Minibinder variants against a bacterial recombinase zinc beta ribbon domain-containing protein

The binder covers a largely helical surface of a bacterial recombinase zinc beta ribbon domain-containing protein, where aromatic and aliphatic side chains lie among charged and polar ones. The starting minibinder meets it mainly through its first and third helices and nearby loops. All structures and binding outcomes here are computed predictions, and none comes from an experiment.

Target sequence: MKRKHQIRCPYCGAYATCRPASVVYGKSGTTKNSYLYICSRWPACDSYVGTHRKDRRPLGTPANKELRRKRILAHRSLDALQQNCHMKKWEAYIWLQAKLGLSEAETHIGMFSEYMCDRTIELCNQALETDHIRAA

Starting binder, the first running best: EGDYGDLGKEDYEQFRKLQKTILRLFKRIRKAIKNDDEKGALEVMLELGNYAGKIAVEELILLTDTKEEAEIFMRIFKKFKKENPEIFEQ

Predicted starting complex, target first:
Amino acid sequence: MKRKHQIRCPYCGAYATCRPASVVYGKSGTTKNSYLYICSRWPACDSYVGTHRKDRRPLGTPANKELRRKRILAHRSLDALQQNCHMKKWEAYIWLQAKLGLSEAETHIGMFSEYMCDRTIELCNQALETDHIRAA
Amino acid sequence: EGDYGDLGKEDYEQFRKLQKTILRLFKRIRKAIKNDDEKGALEVMLELGNYAGKIAVEELILLTDTKEEAEIFMRIFKKFKKENPEIFEQ
Repeated sequence: MKRKHQIRCPYCGAYATCRPASVVYGKSGTTKNSYLYICSRWPACDSYVGTHRKDRRPLGTPANKELRRKRILAHRSLDALQQNCHMKKWEAYIWLQAKLGLSEAETHIGMFSEYMCDRTIELCNQALETDHIRAA
Repeated sequence: EGDYGDLGKEDYEQFRKLQKTILRLFKRIRKAIKNDDEKGALEVMLELGNYAGKIAVEELILLTDTKEEAEIFMRIFKKFKKENPEIFEQ
């Protein structure tokens, strides 16, 4: 089905297409076989999203610079909680799912809005503070 | 990689089968702690402790939303440890 590979840039409505990551980062800043879905109007429209390595399907929705930054911060916050509390990765995601009240399909940081990224960061920070009560 | 990261296919399939039970237990203990329902919280701790061991029970504190709820959790958890030493002696 051709339609499953079409994704739209949420900012300008143009298609985002799978291209080498060097388009954005330059040759020296990327590894071989690194791909992104990049808005066809890039760089004028600054949105893109990463891909799965095996099949190059998008990891989420195309994101502009600020949303990309927040998604990175949300991932880092969850990783920090996971490591500090000795959680397996799936345990951290189930915890996040429960705290946000989302379905499994909705609990994917690559799909998060800026608001959901901010909520995730806040929840992870609060959980780290709560964990010190256990240790006291 | 998928939403759940590092899981292999067989582990992911087992996890999907168990996900409903885990989320049900999480919802139950969140409600019990919010209502200071010691009996309800102890029941969840026992079921989870027998199912997944002491670490899973200890990590339930992360589901609390306030310091007061975390303190309620700890009071009940200390009683759970006293009443269920076999879960913590492995």

1. The L63K mutation sharply decreases predicted affinity, and the start remains the running best. Leu63, in binder helix 3, rests against the target's Trp95, whereas the lysine mutant cannot be placed reliably on the target. A charged amine is probably a poor substitute for a hydrocarbon beside the indole ring.

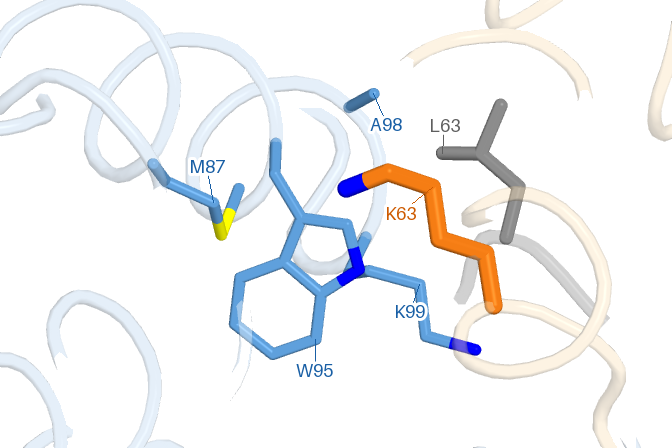
L63K laid onto the earlier pose, with the old side chain gray, the new one orange, and target Met87, Trp95, Ala98 and Lys99 blue. Here and below, any dashes link polar atoms that lie close in one sampled model; the text counts only contacts that most of the models share.

2. D65S is strongly disfavored by the calculation and is dropped. Asp65, in the binder loop after helix 3, forms a salt bridge with the target's Lys99. With serine there, the binder has no dependable modelled position. A hydroxyl can hydrogen bond but cannot pair charges, which suggests that the carboxylate matters.

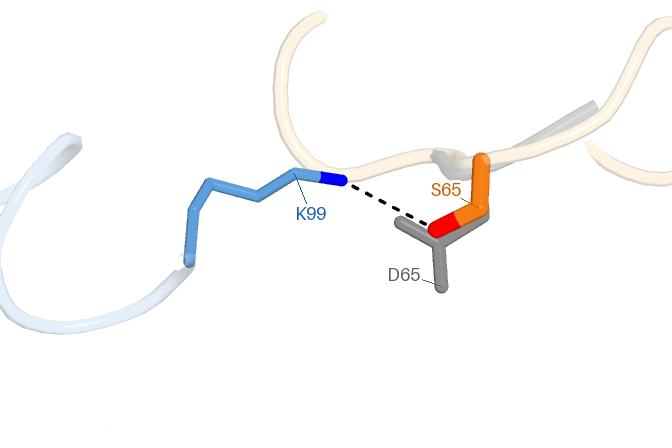
D65S beside the target's Lys99.

3. The R30D mutant is expected to be a much weaker binder, so the arginine stays. Arg30, in binder helix 1, lies near the target's Lys99, and reversing its charge might seem a way to turn repulsion into attraction. Instead, the arrangement of the complex becomes uncertain. The starting contacts do not explain this loss.

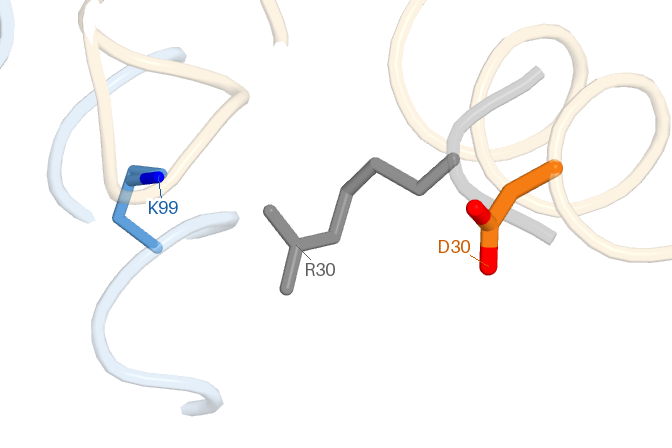
R30D laid onto the earlier pose, with the target's Lys99.

4. L23H is predicted to be damaging and is not kept. Leu23, in binder helix 1, lies against the target's Gln97 and Ala98, while the histidine mutant yields no trustworthy placement. A flat, polar imidazole may fit beside the alanine methyl group less well than a branched hydrocarbon does.

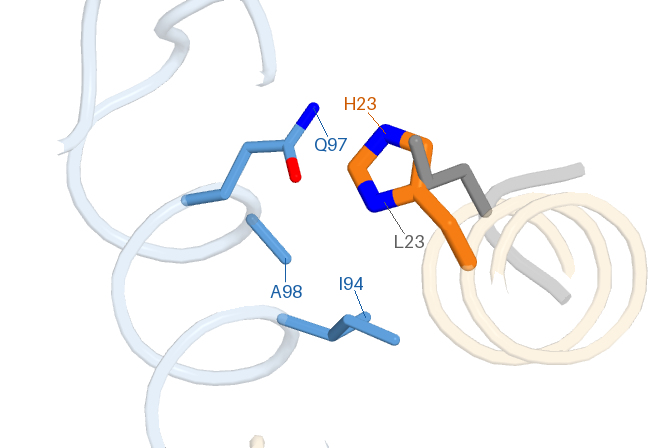
L23H with target Ile94, Gln97 and Ala98.

5. With F15Y, predicted affinity increases, and this mutant becomes the running best. Phe15, in binder helix 1, touches the target's Trp90 and Ile94. The tyrosine keeps target Ile94, trades Trp90 for Tyr93 and Glu104, and hydrogen bonds to Gln97. Meanwhile, the binder's Asp11 comes into contact with target Trp90. The likely benefit is that tyrosine preserves aromatic packing while its hydroxyl suits the polar edge of the patch.

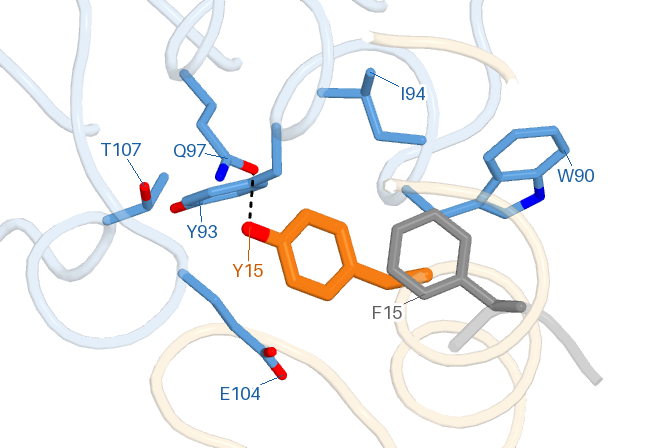
F15Y among target Trp90, Tyr93, Ile94, Gln97 and Glu104.

6. L18H is favored by the calculation and joins F15Y in the running best. At this position in binder helix 1, both leucine and histidine lean on the target's Trp90, so the contacts alone do not account for the gain. An imidazole might pair well with the indole while being more comfortable near water.

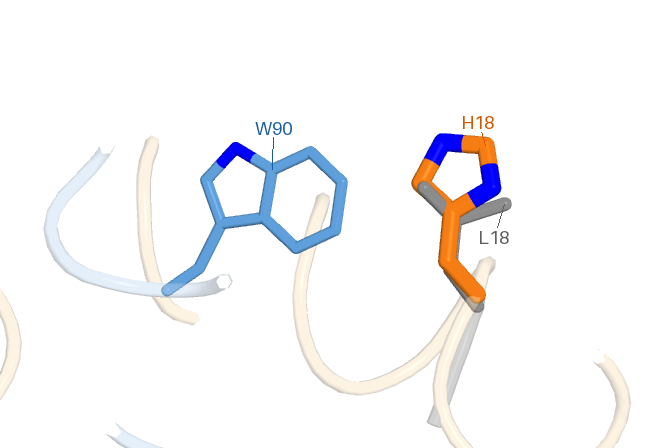
L18H next to the target's Trp90.

7. D11E leaves predicted affinity essentially unchanged and is not carried forward. Asp11, in binder helix 1, touches the target's Trp90. The longer glutamate lies along target Lys89 and hydrogen bonds to the Trp90 backbone, and the binder's Asp6 gains a backbone hydrogen bond with that lysine. Either acid appears to suit the site, and the new bonds bring no evident advantage.

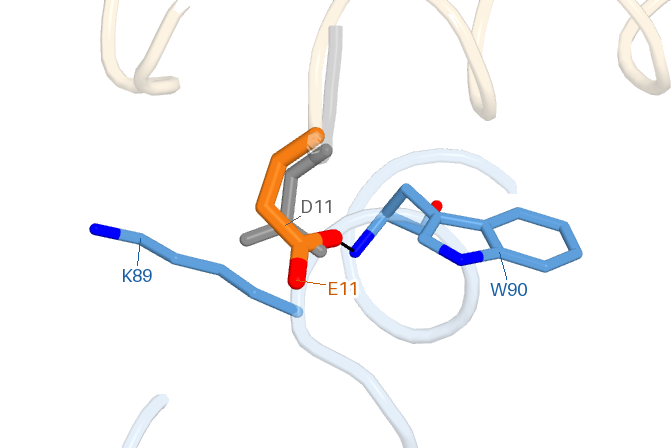
D11E with target Lys89 and Trp90.

8. Together, D11I and L23H are predicted to be severely damaging, and neither is kept. In the running best, binder Asp11 meets target Trp90, and binder Leu23 sits against target Ile94, Gln97 and Ala98. The double mutant cannot be positioned with any certainty. L23H is already disfavored alone in the starting design and plausibly contributes, but the effect of D11I cannot be separated out.

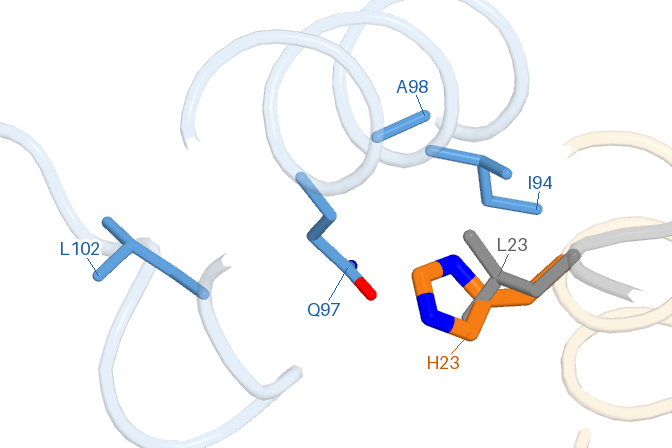
The L23H mutation of this pair, with target Ile94, Gln97, Ala98 and Leu102.

9. Predicted affinity decreases steeply with D65A, leaving the running best as it is. Alanine only grazes the target's Lys99, and the salt bridge is gone. Other contacts shift too: binder Gln19 moves its packing from target Gln97 to Ile94, binder Phe26 leaves that isoleucine, and binder Arg30 loses its hydrogen bond to the target's Ala98 backbone. New contacts from binder Leu60 and Leu62 to target Glu91 and Arg134, respectively, do not compensate. Since serine and alanine both fare badly, the missing negative charge is the likeliest common cause.

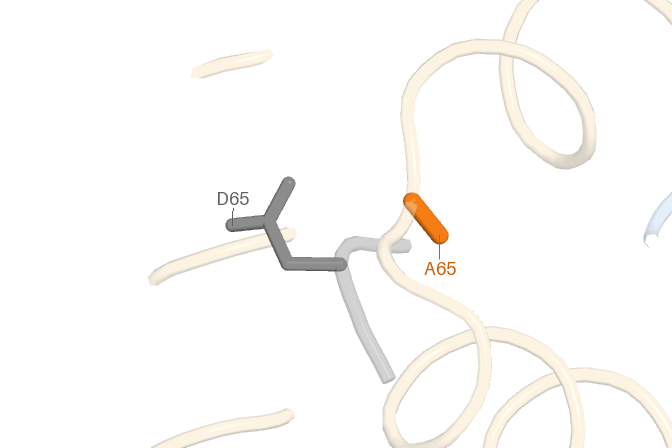
D65A with the old binder laid onto the new pose and no target residue near enough to draw.

10. G5L is predicted to be tolerated, without a gain, and the glycine stays. Gly5, in the binder's opening loop, just brushes the target's His52 and His108. Leucine reaches target Glu104, Thr107 and His108, but the binder's Asp6 loses its own contact with His108. The loop may simply be exchanging one interaction for another.

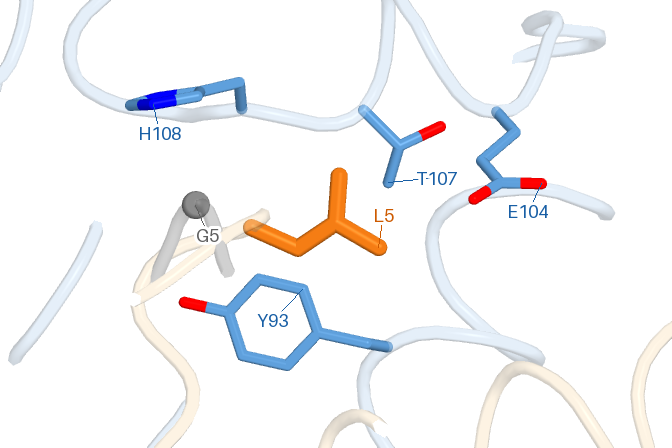
G5L with target Tyr93, Glu104, Thr107 and His108.

11. The I22L mutant is expected to bind about as well as the running best and does not replace it. Both isomers, in binder helix 1, cover the target's Trp90 and Ile94. Binder Asp6 gains a backbone hydrogen bond with target Lys89, and binder Phe26 meets target Ala98, while binder Gln19 and Arg30 lose hydrogen bonds to target Gln97 and the Ala98 backbone. Moving a branch on a hydrocarbon of the same size seems to matter little here.

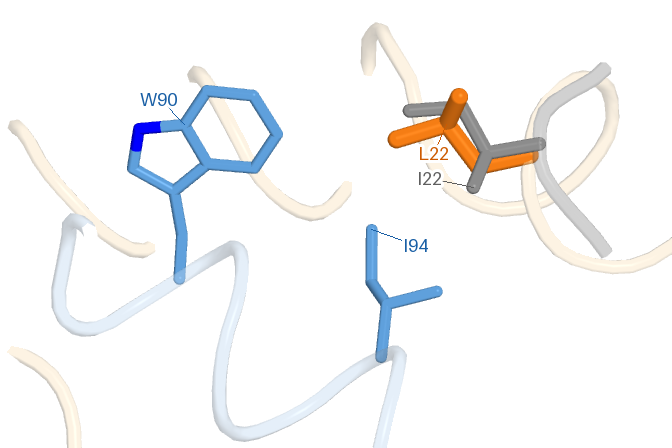
I22L against target Trp90 and Ile94.

12. Combining H18N with R30K is neutral in the calculation, and neither mutation is retained. The binder's Asn18 touches target Trp90, as the histidine does. Binder Lys30 keeps a positive charge near target Lys99 but lacks the arginine's hydrogen bond to the Ala98 backbone. Binder Phe26 gains contact with that alanine, and binder Thr64 loses a backbone hydrogen bond with target Lys99. Both substitutions may be mild, although opposing effects could also cancel.

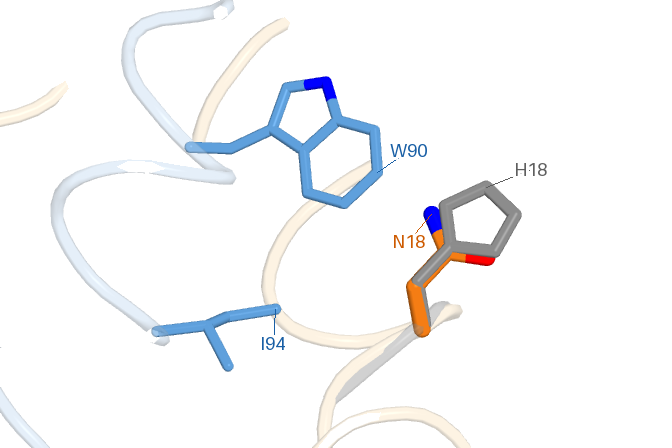
The H18N mutation of this pair, with target Trp90 and Ile94.

13. The pair I22Y and E59N is predicted to be advantageous, and both enter the running best. The binder's Tyr22 keeps the isoleucine's contacts with target Trp90 and Ile94, and adds packing and a hydrogen bond with Glu91. In binder helix 3, Glu59 hardly reaches target Cys85, whereas Asn59 hydrogen bonds to its backbone. Binder Ile55 also settles against target His86, though binder Asp11 and Gln19 lose hold of target Trp90 and Gln97, respectively. Each new side chain supplies a hydrogen bond donor that its predecessor lacks, which may explain the gain, but neither can be credited alone.

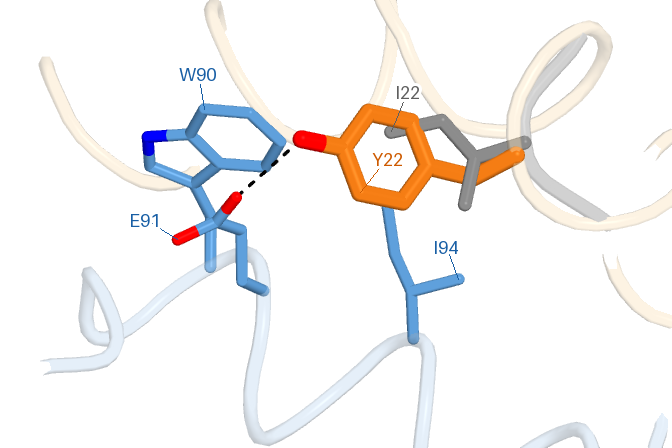
The I22Y mutation of this pair, with target Trp90, Glu91 and Ile94.

14. D6W with L7Y makes no clear difference to predicted affinity, so the binder's opening loop is left alone. Binder Asp6 nestles among target His75, Tyr93 and His108, hydrogen bonding to Tyr93 and the Ile109 backbone. Tryptophan keeps that packing but bonds to target His75 instead. Binder Tyr7 retains the leucine's contact with target Tyr93 and loses Lys89, while binder Gln19 regains its bond to target Gln97. The larger rings appear to rearrange contacts without improving on them.

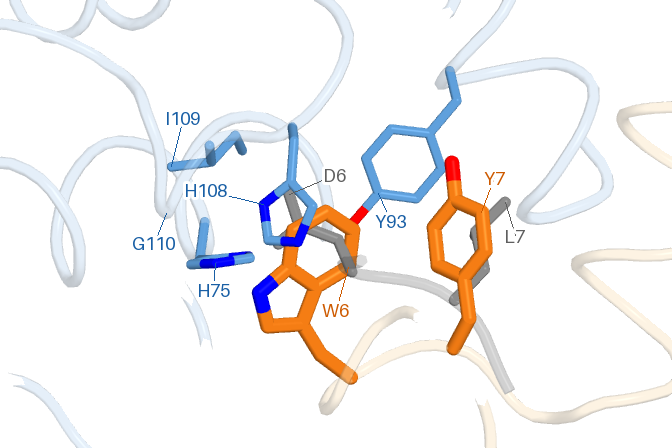
D6W and L7Y, with the old binder laid onto the new pose, near target His75, Tyr93, His108 and Ile109.

15. The calculation neither favors nor disfavors D3G, and the aspartate is kept. Asp3, in the binder's opening loop, forms a salt bridge with target Arg57 but also lies near the like charge of target Asp55. Glycine scarcely meets the arginine, binder Glu1 now approaches target Asp55, and binder Leu63 loses a backbone hydrogen bond with target Lys99. This salt bridge seems dispensable, perhaps because the neighboring repulsion offsets it.

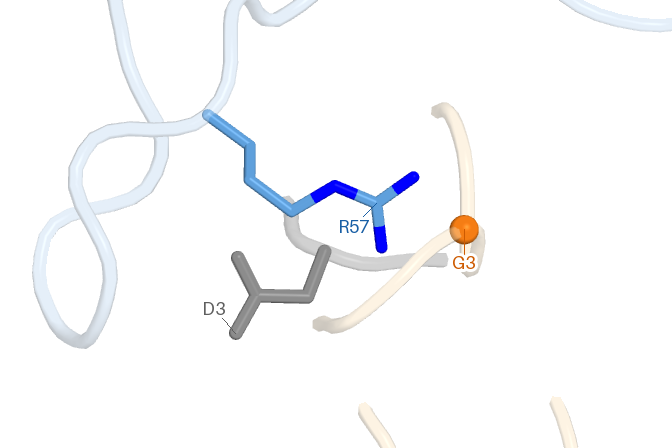
D3G with the old binder laid onto the new pose, beside target Arg57.

16. I29Y is predicted to be tolerated but offers no advantage, and the running best stands. Neither side chain at this position in binder helix 1 makes lasting contact with the target, which probably explains the indifference. Binder Leu63 again loses its backbone hydrogen bond with target Lys99, at no apparent cost.

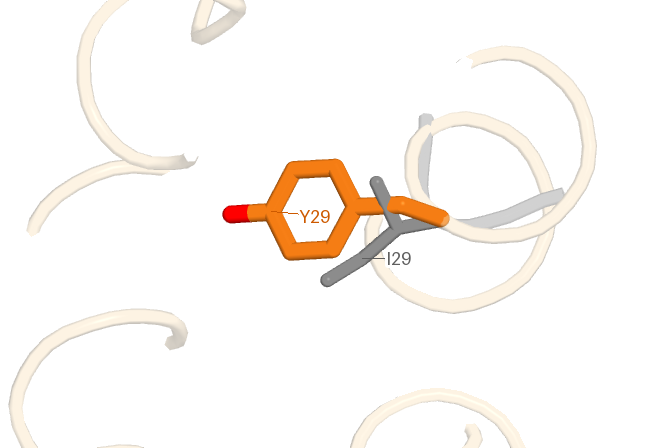
I29Y, with no target residue close enough to show.

The best design overall is the mutant from paragraph 13, carrying F15Y, L18H, I22Y and E59N. It is expected to be a much stronger binder than the start, and its interface is modelled with confidence.

Final binder: EGDYGDLGKEDYEQYRKHQKTYLRLFKRIRKAIKNDDEKGALEVMLELGNYAGKIAVENLILLTDTKEEAEIFMRIFKKFKKENPEIFEQ

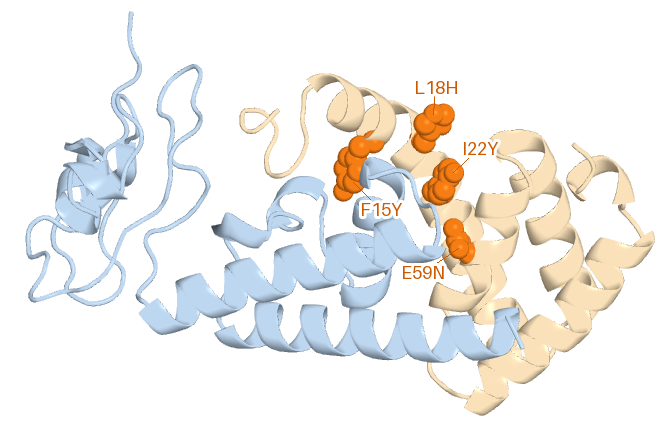
The final complex, with the target pale blue, the binder pale orange, and side chains that differ from the start as orange spheres.

The predictions favor a binder whose first helix covers the target's Trp90, Tyr93 and Ile94 with rings that also bear polar groups. That means tyrosine at binder position 15, reaching target Gln97, and histidine rather than leucine at binder position 18. Binder Tyr22 and Asn59 are favored as a pair, bonding to target Glu91 and the Cys85 backbone. The predictions also favor keeping nonpolar leucines at binder positions 23 and 63, against target Ala98 and Trp95, and the acidic binder Asp65 opposite target Lys99.

The binder substitutions to avoid, by the same calculations, are histidine at 23, lysine at 63, a small neutral residue at 65, and aspartate in place of Arg30, despite the positive charge nearby on the target. Added bulk in the binder's opening loop or at position 29 brings no predicted benefit.